# Designing a minibinder for a bacterial hexapeptide repeat-containing transferase

Target, a bacterial hexapeptide repeat-containing transferase: MALRAFRGVSPRVHPSCFVDDSAQVVGDVELGEDSSIWLNTVMRGDVNPIRVGQRTNIQDLSLVHVTGGRSHTVIGDDVTVGHHVVLHGCLVGNRVLVGMGSILLDDVEVGDDCLIGAGTLLTPGTKIPPGSLVLGSPGKVKRPLTEDERAFLLMSAQHYVQIASEYRASR

Starting binder: QNDPMDEFFRKRFERQFKKFRKLRKKYGKNGFKNKEYRKVLKKIGQIIFMLYLFFGRAAARYYYRRLRRALYAQ

This is the structural model for those sequences.
């Protein structure tokens, strides 16, 4: 069962969203237009809210959670969250790509137009300026993104909106 | 057919590579002294790095070899 209430609070998912049947979306979670939640991904808004913008994809086997009394998770518009990512109590701006296998911990803030490389660890409280390329464990800003790299971030999100539409149609 | 994400980087590589070949033909071995030549070469390097980051060593190596060939052609 993809969508589940917790303590009387049910997820609020825009009708255009794709949420795979194998995903688990629990409690106080909001998903904006054309967003997609992929196979075996868990989003648990039980002890604080989770808010996801428009045209954002959260790919397979990812975990989105929060810390009660401390942090909630907000993910902006046009975000690509790669496979097997952990987003825990963090703020992610718009047009961000979070590379597969990354871990973003409590009070992390990622500005707009950032590329987080695969396997990156952002330790609690890390602040990433907008337009950054971030690599490593722990993650370090390496340089600003090029114009082409910024365009790729948006194209990635748009691509997943199209793929999600195909998945919805095949049901 | 082609993955649109893969095509994104391939198209950008070809665009910059075409510019690079013209500049390389014009300036030859003295190209490194020309500002536009250096900018185009830097952009190609960044594209190859993105190909490596998203599609692995083999994909990046293919485009790197094409760049190397152009650098040593006359």

All structures and effects on binding described here are computed estimates that have not been tested by experiment.

## Helix 1 and the target's helix

The first round puts tyrosine in place of Met5, in helix 1 of the binder. Against the starting design, this edit is predicted to make a far better binder. The methionine lies against target Phe152, Met155 and His159. Tyrosine keeps Phe152 and Met155, gives up His159, and reaches Leu97 and Ser156, forming a hydrogen bond with the serine. Its ring plausibly covers this largely nonpolar surface more fully while still offering a polar group. This variant becomes the parent sequence, the design on which further edits are made.

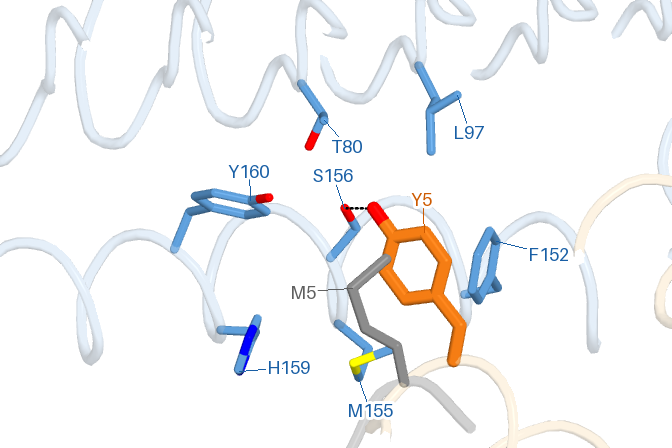
Tyrosine (orange) in place of binder Met5 (gray), with target residues in blue, including Leu97, Phe152, Met155, Ser156 and His159. Each close-up shows one of several predicted models, with close polar atoms joined by dashes; the discussion ignores those that don't recur across predictions.

If histidine is introduced in place of Arg12, also in helix 1, the predicted verdict is severe impairment. Arginine rests against target Asp148 and forms a salt bridge with it, whereas the histidine variant cannot be placed reliably on the target. Histidine is shorter and mostly uncharged at neutral pH, so it probably cannot sustain that pairing. Arg12 stays.

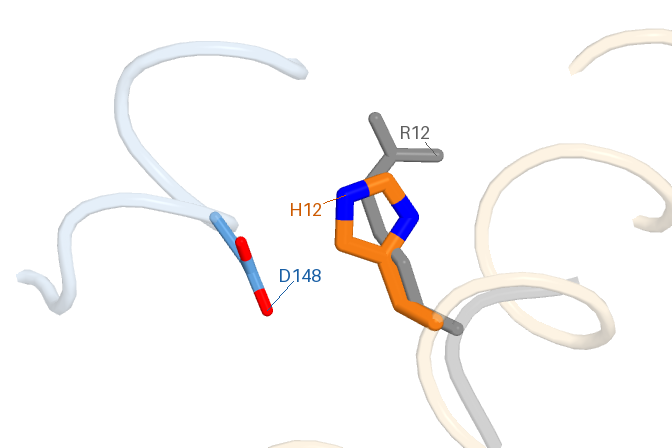
Histidine in place of binder Arg12, shown with target Asp148.

With glutamate in place of Tyr5, engagement with the target likely fades. Glutamate still touches target Phe152 and Met155 and still hydrogen-bonds to Ser156, but it loses Leu97. Contacts gained elsewhere, from binder Met50 to target Leu115 and binder Phe54 to target Leu97, do not make up the difference. The hydrogen bond alone is evidently not enough, and a charged group probably suits this surface less well than a ring. The parent sequence keeps tyrosine.

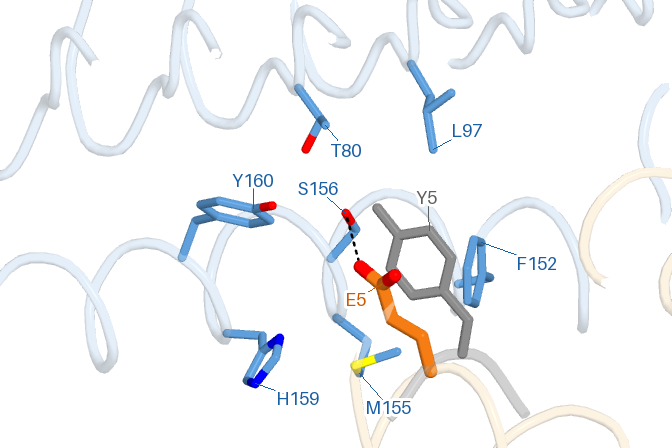
Glutamate in place of binder Tyr5, near target Leu97, Phe152, Met155 and Ser156.

## The N terminus and the acidic patch

The short version for serine in place of Gln1: likely no change in binding. Neither residue makes a lasting contact with the target from the loop at the binder's N terminus, so the edit has little to act on. It is not adopted in this round.

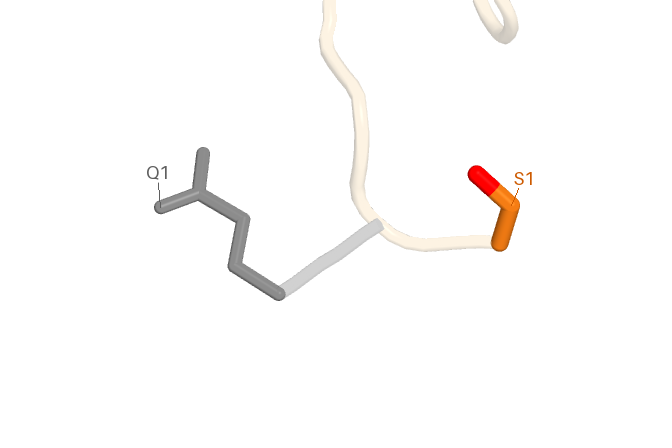
Serine in place of binder Gln1, with the earlier binder overlaid on the new pose and no target residue near enough to draw.

The next round combines serine in place of Gln1, arginine in place of Gln16, asparagine in place of Lys43 and glycine in place of Gln46. Their predicted effect on binding is an improvement. Ser1 remains away from the target. In helix 1, Gln16 has no stable contact, but Arg16 forms salt bridges with target Glu147 and Asp148. In helix 2, Asn43 hydrogen-bonds to the backbone of Glu147, where Lys43 has no regular partner. Gln46 lies against target Thr146, while Gly46 only grazes Arg143, Thr146 and Glu149.

Neighboring contacts change too. Binder Lys39 gains a salt bridge to target Glu147, Ile47 settles against Asp148, and Phe49 reaches Leu133. Binder Met50 loses target Leu133, and Leu53 loses Leu135. A closer match to the acidic patch around Glu147 and Asp148 is a reasonable explanation, though no single edit can be credited. All four enter the parent sequence.

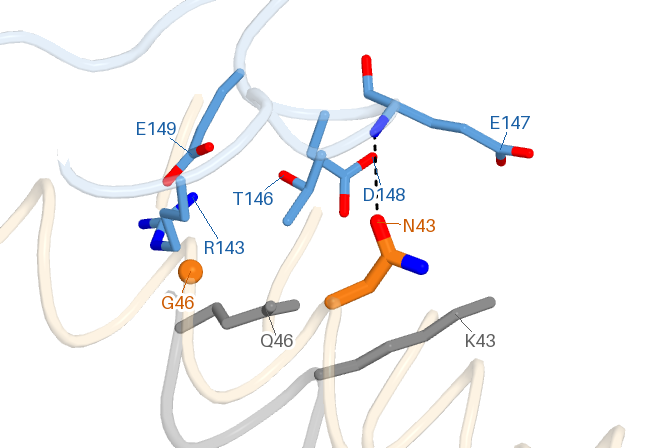
Glycine in place of binder Gln46 and asparagine in place of Lys43, beside target Arg143, Thr146, Glu147, Asp148 and Glu149.

Against the parent sequence, serine in place of Asn2 is predicted to leave binding about the same. This is another exchange of polar residues in the N-terminal loop, and neither holds on to the target. Asn2 is retained.

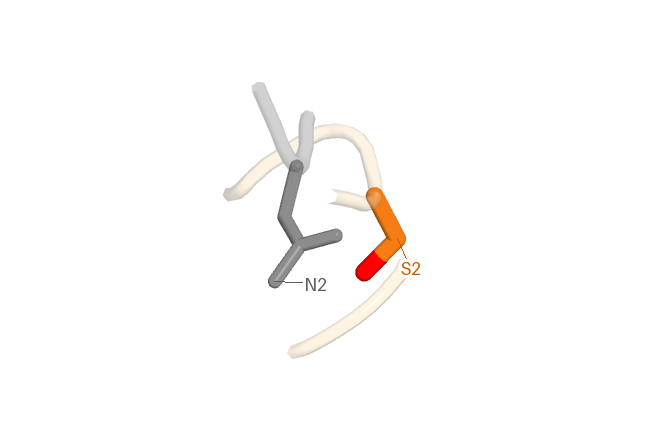
Serine in place of binder Asn2, with no target residue close enough to appear.

## Around Phe152 and the rim of the interface

If leucine is introduced in place of Phe9, in helix 1, the computed verdict is improvement. Both side chains lie against target Phe152, so the direct contact does not explain the gain. Elsewhere, binder Met50 now meets Phe152 and Asn43 rests against target Asp148. The smaller leucine may let helix 2 settle more closely while keeping the site nonpolar. Leu9 joins the parent sequence.

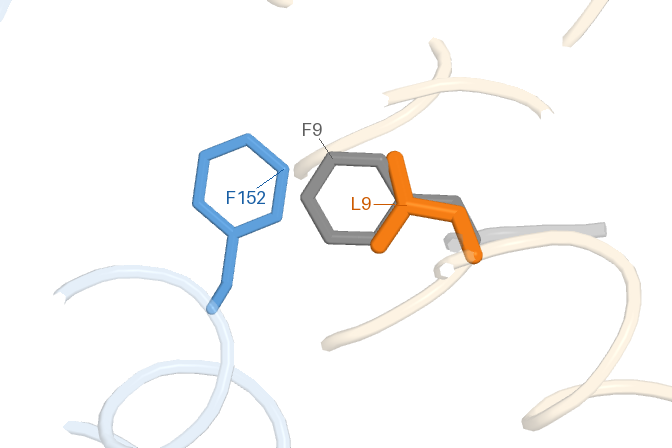
Leucine in place of binder Phe9, next to target Phe152.

With valine in place of Pro4, engagement with the target likely remains steady. Both residues touch target His159 from the start of helix 1, suggesting that either compact, nonpolar side chain serves here. The parent sequence keeps proline.

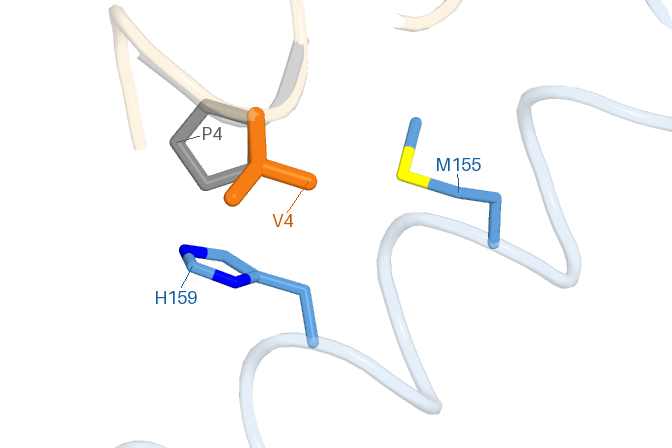
Valine in place of binder Pro4, near target Met155 and His159.

The short version for methionine in place of Leu53: binding is likely unchanged. In the parent sequence this helix 2 leucine has no persistent target contact, and the longer methionine merely brushes target Gly117. So light a touch presumably adds little, and the edit is dropped.

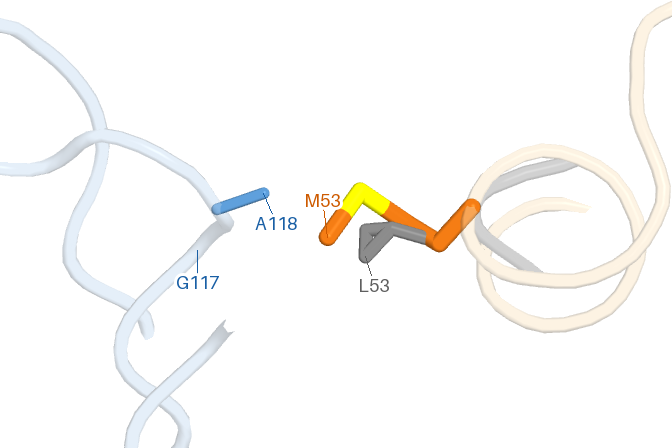
Methionine in place of binder Leu53, shown with target Gly117 and Ala118.

Tyrosine in place of Phe8 brings a large predicted impairment. From helix 1, the phenylalanine fits against target Ala151, Phe152 and Met155. Tyrosine keeps the last two but loses Ala151, and binder Arg12 no longer lies snugly against target Asp148. The only chemical difference is a hydroxyl, which finds no hydrogen-bond partner on the target and may push the ring out of position. A side chain favored at position 5 thus fares poorly about one helical turn away. Phe8 stays.

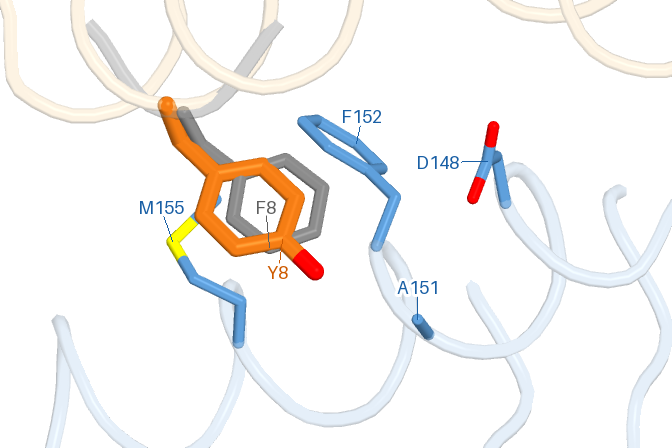
Tyrosine in place of binder Phe8, among target Asp148, Ala151, Phe152 and Met155.

## Helix 2 and the surfaces shared with helix 1

One round brings together asparagine in place of Tyr5, lysine in place of Asn43, arginine in place of Phe49 and tyrosine in place of Phe54. Against the parent sequence, the set is predicted to make a far poorer binder. Asn5 keeps target Phe152 and the hydrogen bond to Ser156 and adds a bond to His159, but loses Met155. Lys43 makes none of the asparagine's bonds to the backbone of target Glu147 and Asp148. Phe49 covers Leu133 and Leu135 on the target's strands, whereas Arg49 leaves them and sits near the like charge of target Arg143. Tyr54 retains target Leu97 and Phe152, adds Thr80 and hydrogen-bonds to Gln59.

The binder also shifts on the target. Its Asp3 gains hydrogen bonds to target His83 and Tyr160, and its Pro4 meets Tyr160. However, binder Phe8 loses target Ala151, and Arg12 loses both its packing and its salt bridge with Asp148. The new polar contacts apparently cannot replace what is lost, although the blame cannot be assigned to one edit. None is kept.

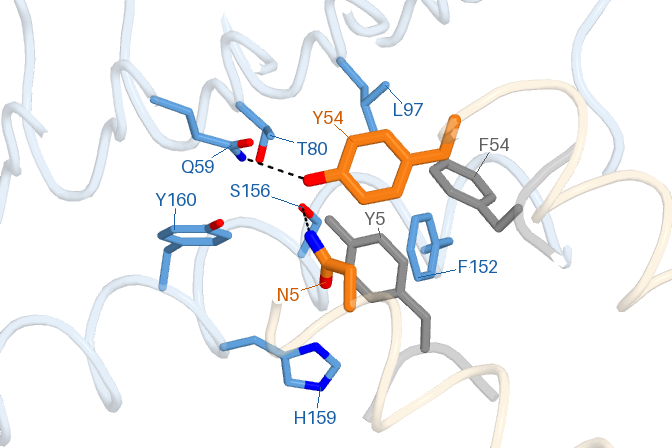
Asparagine in place of binder Tyr5 and tyrosine in place of Phe54, with target Gln59, Thr80, Leu97, Phe152, Ser156 and His159.

If glycine is introduced in place of Asn43, the expected verdict is impairment. Asparagine hydrogen-bonds to the backbone of target Glu147 and Asp148 and nestles against Asp148, which glycine only skims. The salt bridge from binder Lys39 to target Glu147 also disappears. This single edit supports a role for the asparagine side chain, probably as a short polar anchor, though glycine may also loosen helix 2. Asn43 is retained.

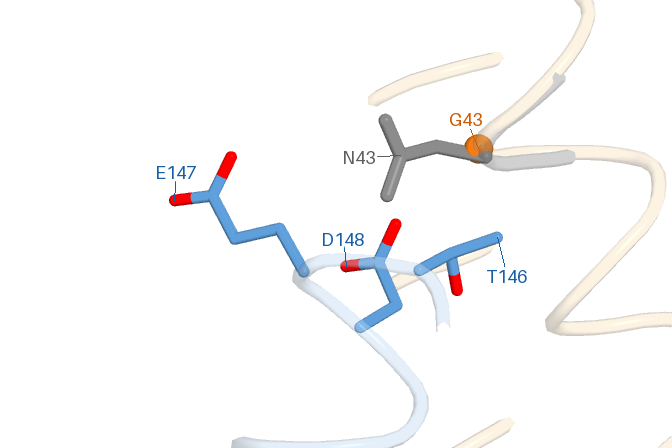
Glycine in place of binder Asn43, beside target Thr146, Glu147 and Asp148.

With phenylalanine in place of Met50, engagement with the target likely holds steady. Both residues reach from helix 2 to target Leu115, Glu149 and Phe152, and binder Phe54 picks up Leu115 in the variant. The site seems to accept either a flexible or an aromatic hydrophobic side chain. The parent sequence keeps methionine.

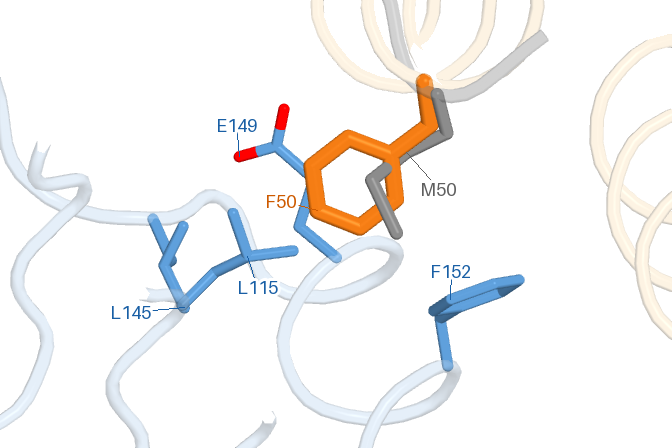
Phenylalanine in place of binder Met50, among target Leu115, Leu145, Glu149 and Phe152.

The short version for glutamate in place of Tyr5, lysine in place of Arg15, and phenylalanine in place of both Gly45 and Gly46: likely much worse binding. No dependable bound arrangement emerges, so new contacts cannot be read. In the parent sequence, Arg15 and Gly45 have no regular target partners, while Gly46 just skirts target Thr146 and Glu149, where a large ring might crowd the interface. Glutamate at position 5 is already unfavorable alone in an earlier round, but each edit's share here is unknown. The set is discarded.

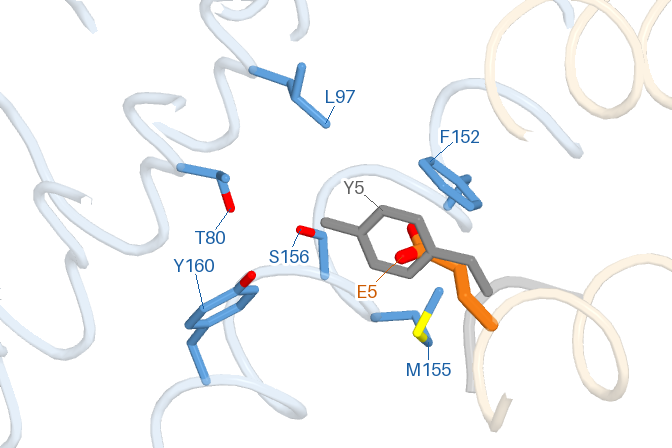
Glutamate in place of binder Tyr5, overlaid on the parent sequence's pose near target Leu97, Phe152, Met155 and Ser156.

Glutamate in place of Ile47 means a probable large impairment of binding. The isoleucine in helix 2 lies against target Asp148, and without it the model finds no convincing way to seat the binder. The edit removes a nonpolar contact and would put a negative charge beside the aspartate, and either could contribute. Ile47 stays.

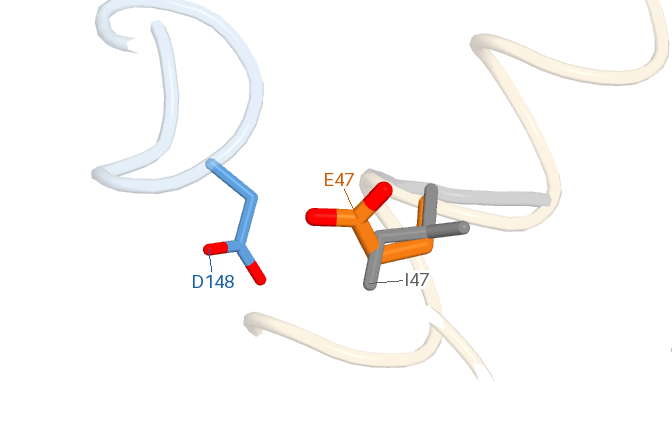
Glutamate in place of binder Ile47, overlaid on the parent sequence's pose beside target Asp148.

Another round combines threonine in place of Pro4, alanine in place of Phe8, methionine in place of Lys42 and aspartate in place of Asn43. Against the parent sequence, these edits are predicted to leave a far poorer binder, whose position on the target is uncertain. In the parent sequence, Pro4 touches target His159 and Lys42 only grazes Thr146. Alanine removes the ring that covers target Ala151, Phe152 and Met155, and aspartate would bring negative charge to the acidic patch where Asn43 binds. Those two edits are plausible causes, but neither is tested alone. The parent sequence is unchanged.

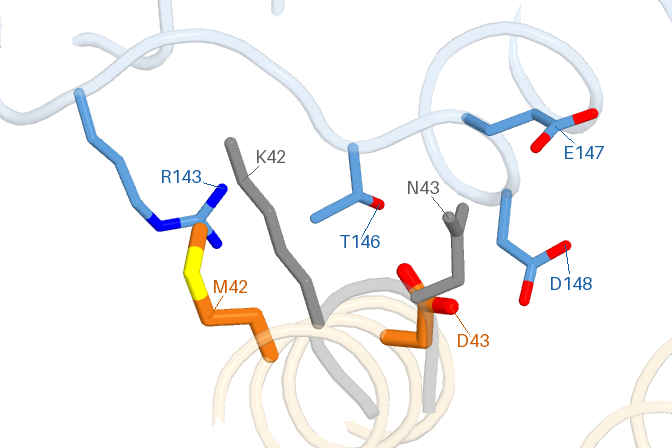
Aspartate in place of binder Asn43 and methionine in place of Lys42, with target Arg143, Thr146, Glu147 and Asp148.

If arginine is introduced in place of Ile47, the predicted verdict is severe impairment. The isoleucine's contact with target Asp148 gives way to a complex that cannot be modeled with confidence, even though arginine could in principle pair with an aspartate. Since both charges fare badly here, repulsion is an incomplete explanation for the glutamate result. The position more likely needs a compact nonpolar side chain, either to fit the target or to support the binder's own fold. The edit is not kept.

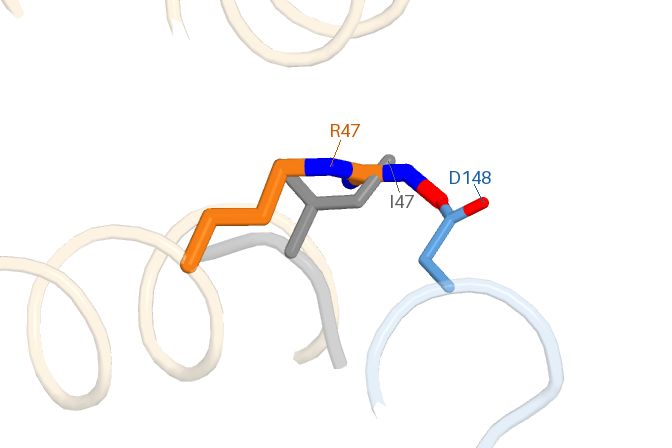
Arginine in place of binder Ile47, shown with target Asp148.

## What the target wants from a binder

The best design overall is the parent sequence established by the Leu9 round. It carries Ser1, Tyr5, Leu9, Arg16, Asn43 and Gly46, has a confidently modeled interface, and is predicted to bind far better than the starting design.

Final binder: SNDPYDEFLRKRFERRFKKFRKLRKKYGKNGFKNKEYRKVLKNIGGIIFMLYLFFGRAAARYYYRRLRRALYAQ

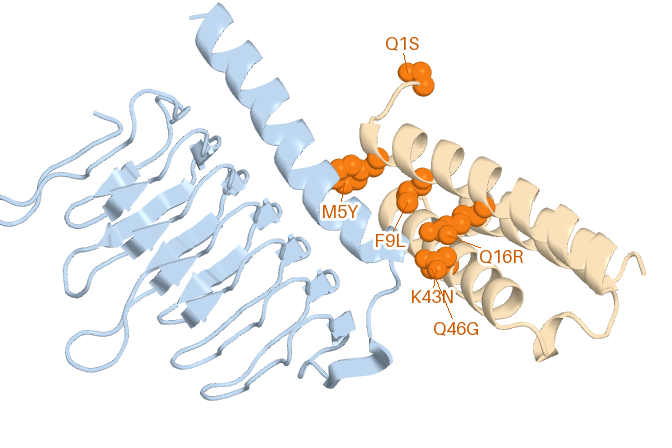
The whole final complex, with the target in pale blue, the binder in pale orange and side chains that differ from the start as orange spheres.

The predictions favor a largely hydrophobic grip around target Phe152, supplied by binder Tyr5, Phe8, Leu9, Met50 and Phe54. Position 5 does best with a ring that can also hydrogen-bond to target Ser156, position 8 with plain phenylalanine, and position 9 with leucine rather than phenylalanine. Position 50 accepts methionine or phenylalanine. Binder Phe49 extends the nonpolar cover to target Leu133 and Leu135, though it is never varied alone.

At target Glu147 and Asp148, the favored design offers salt bridges from Arg12, Arg16 and Lys39, backbone hydrogen bonds from the neutral Asn43, and nonpolar contact from Ile47. Single edits support the choices at positions 12, 43 and 47, while Arg16 and Gly46 are supported only as part of a group. The substitutions tried alone at binder positions 1, 2, 4 and 53 make little predicted difference.

The predictions argue against glutamate at position 5, an added hydroxyl at 8, histidine at 12, glycine at 43 and either charge at 47. Combined edits also suggest caution with bulk at 46, negative charge at 43 and positive charge at 49, near target Arg143.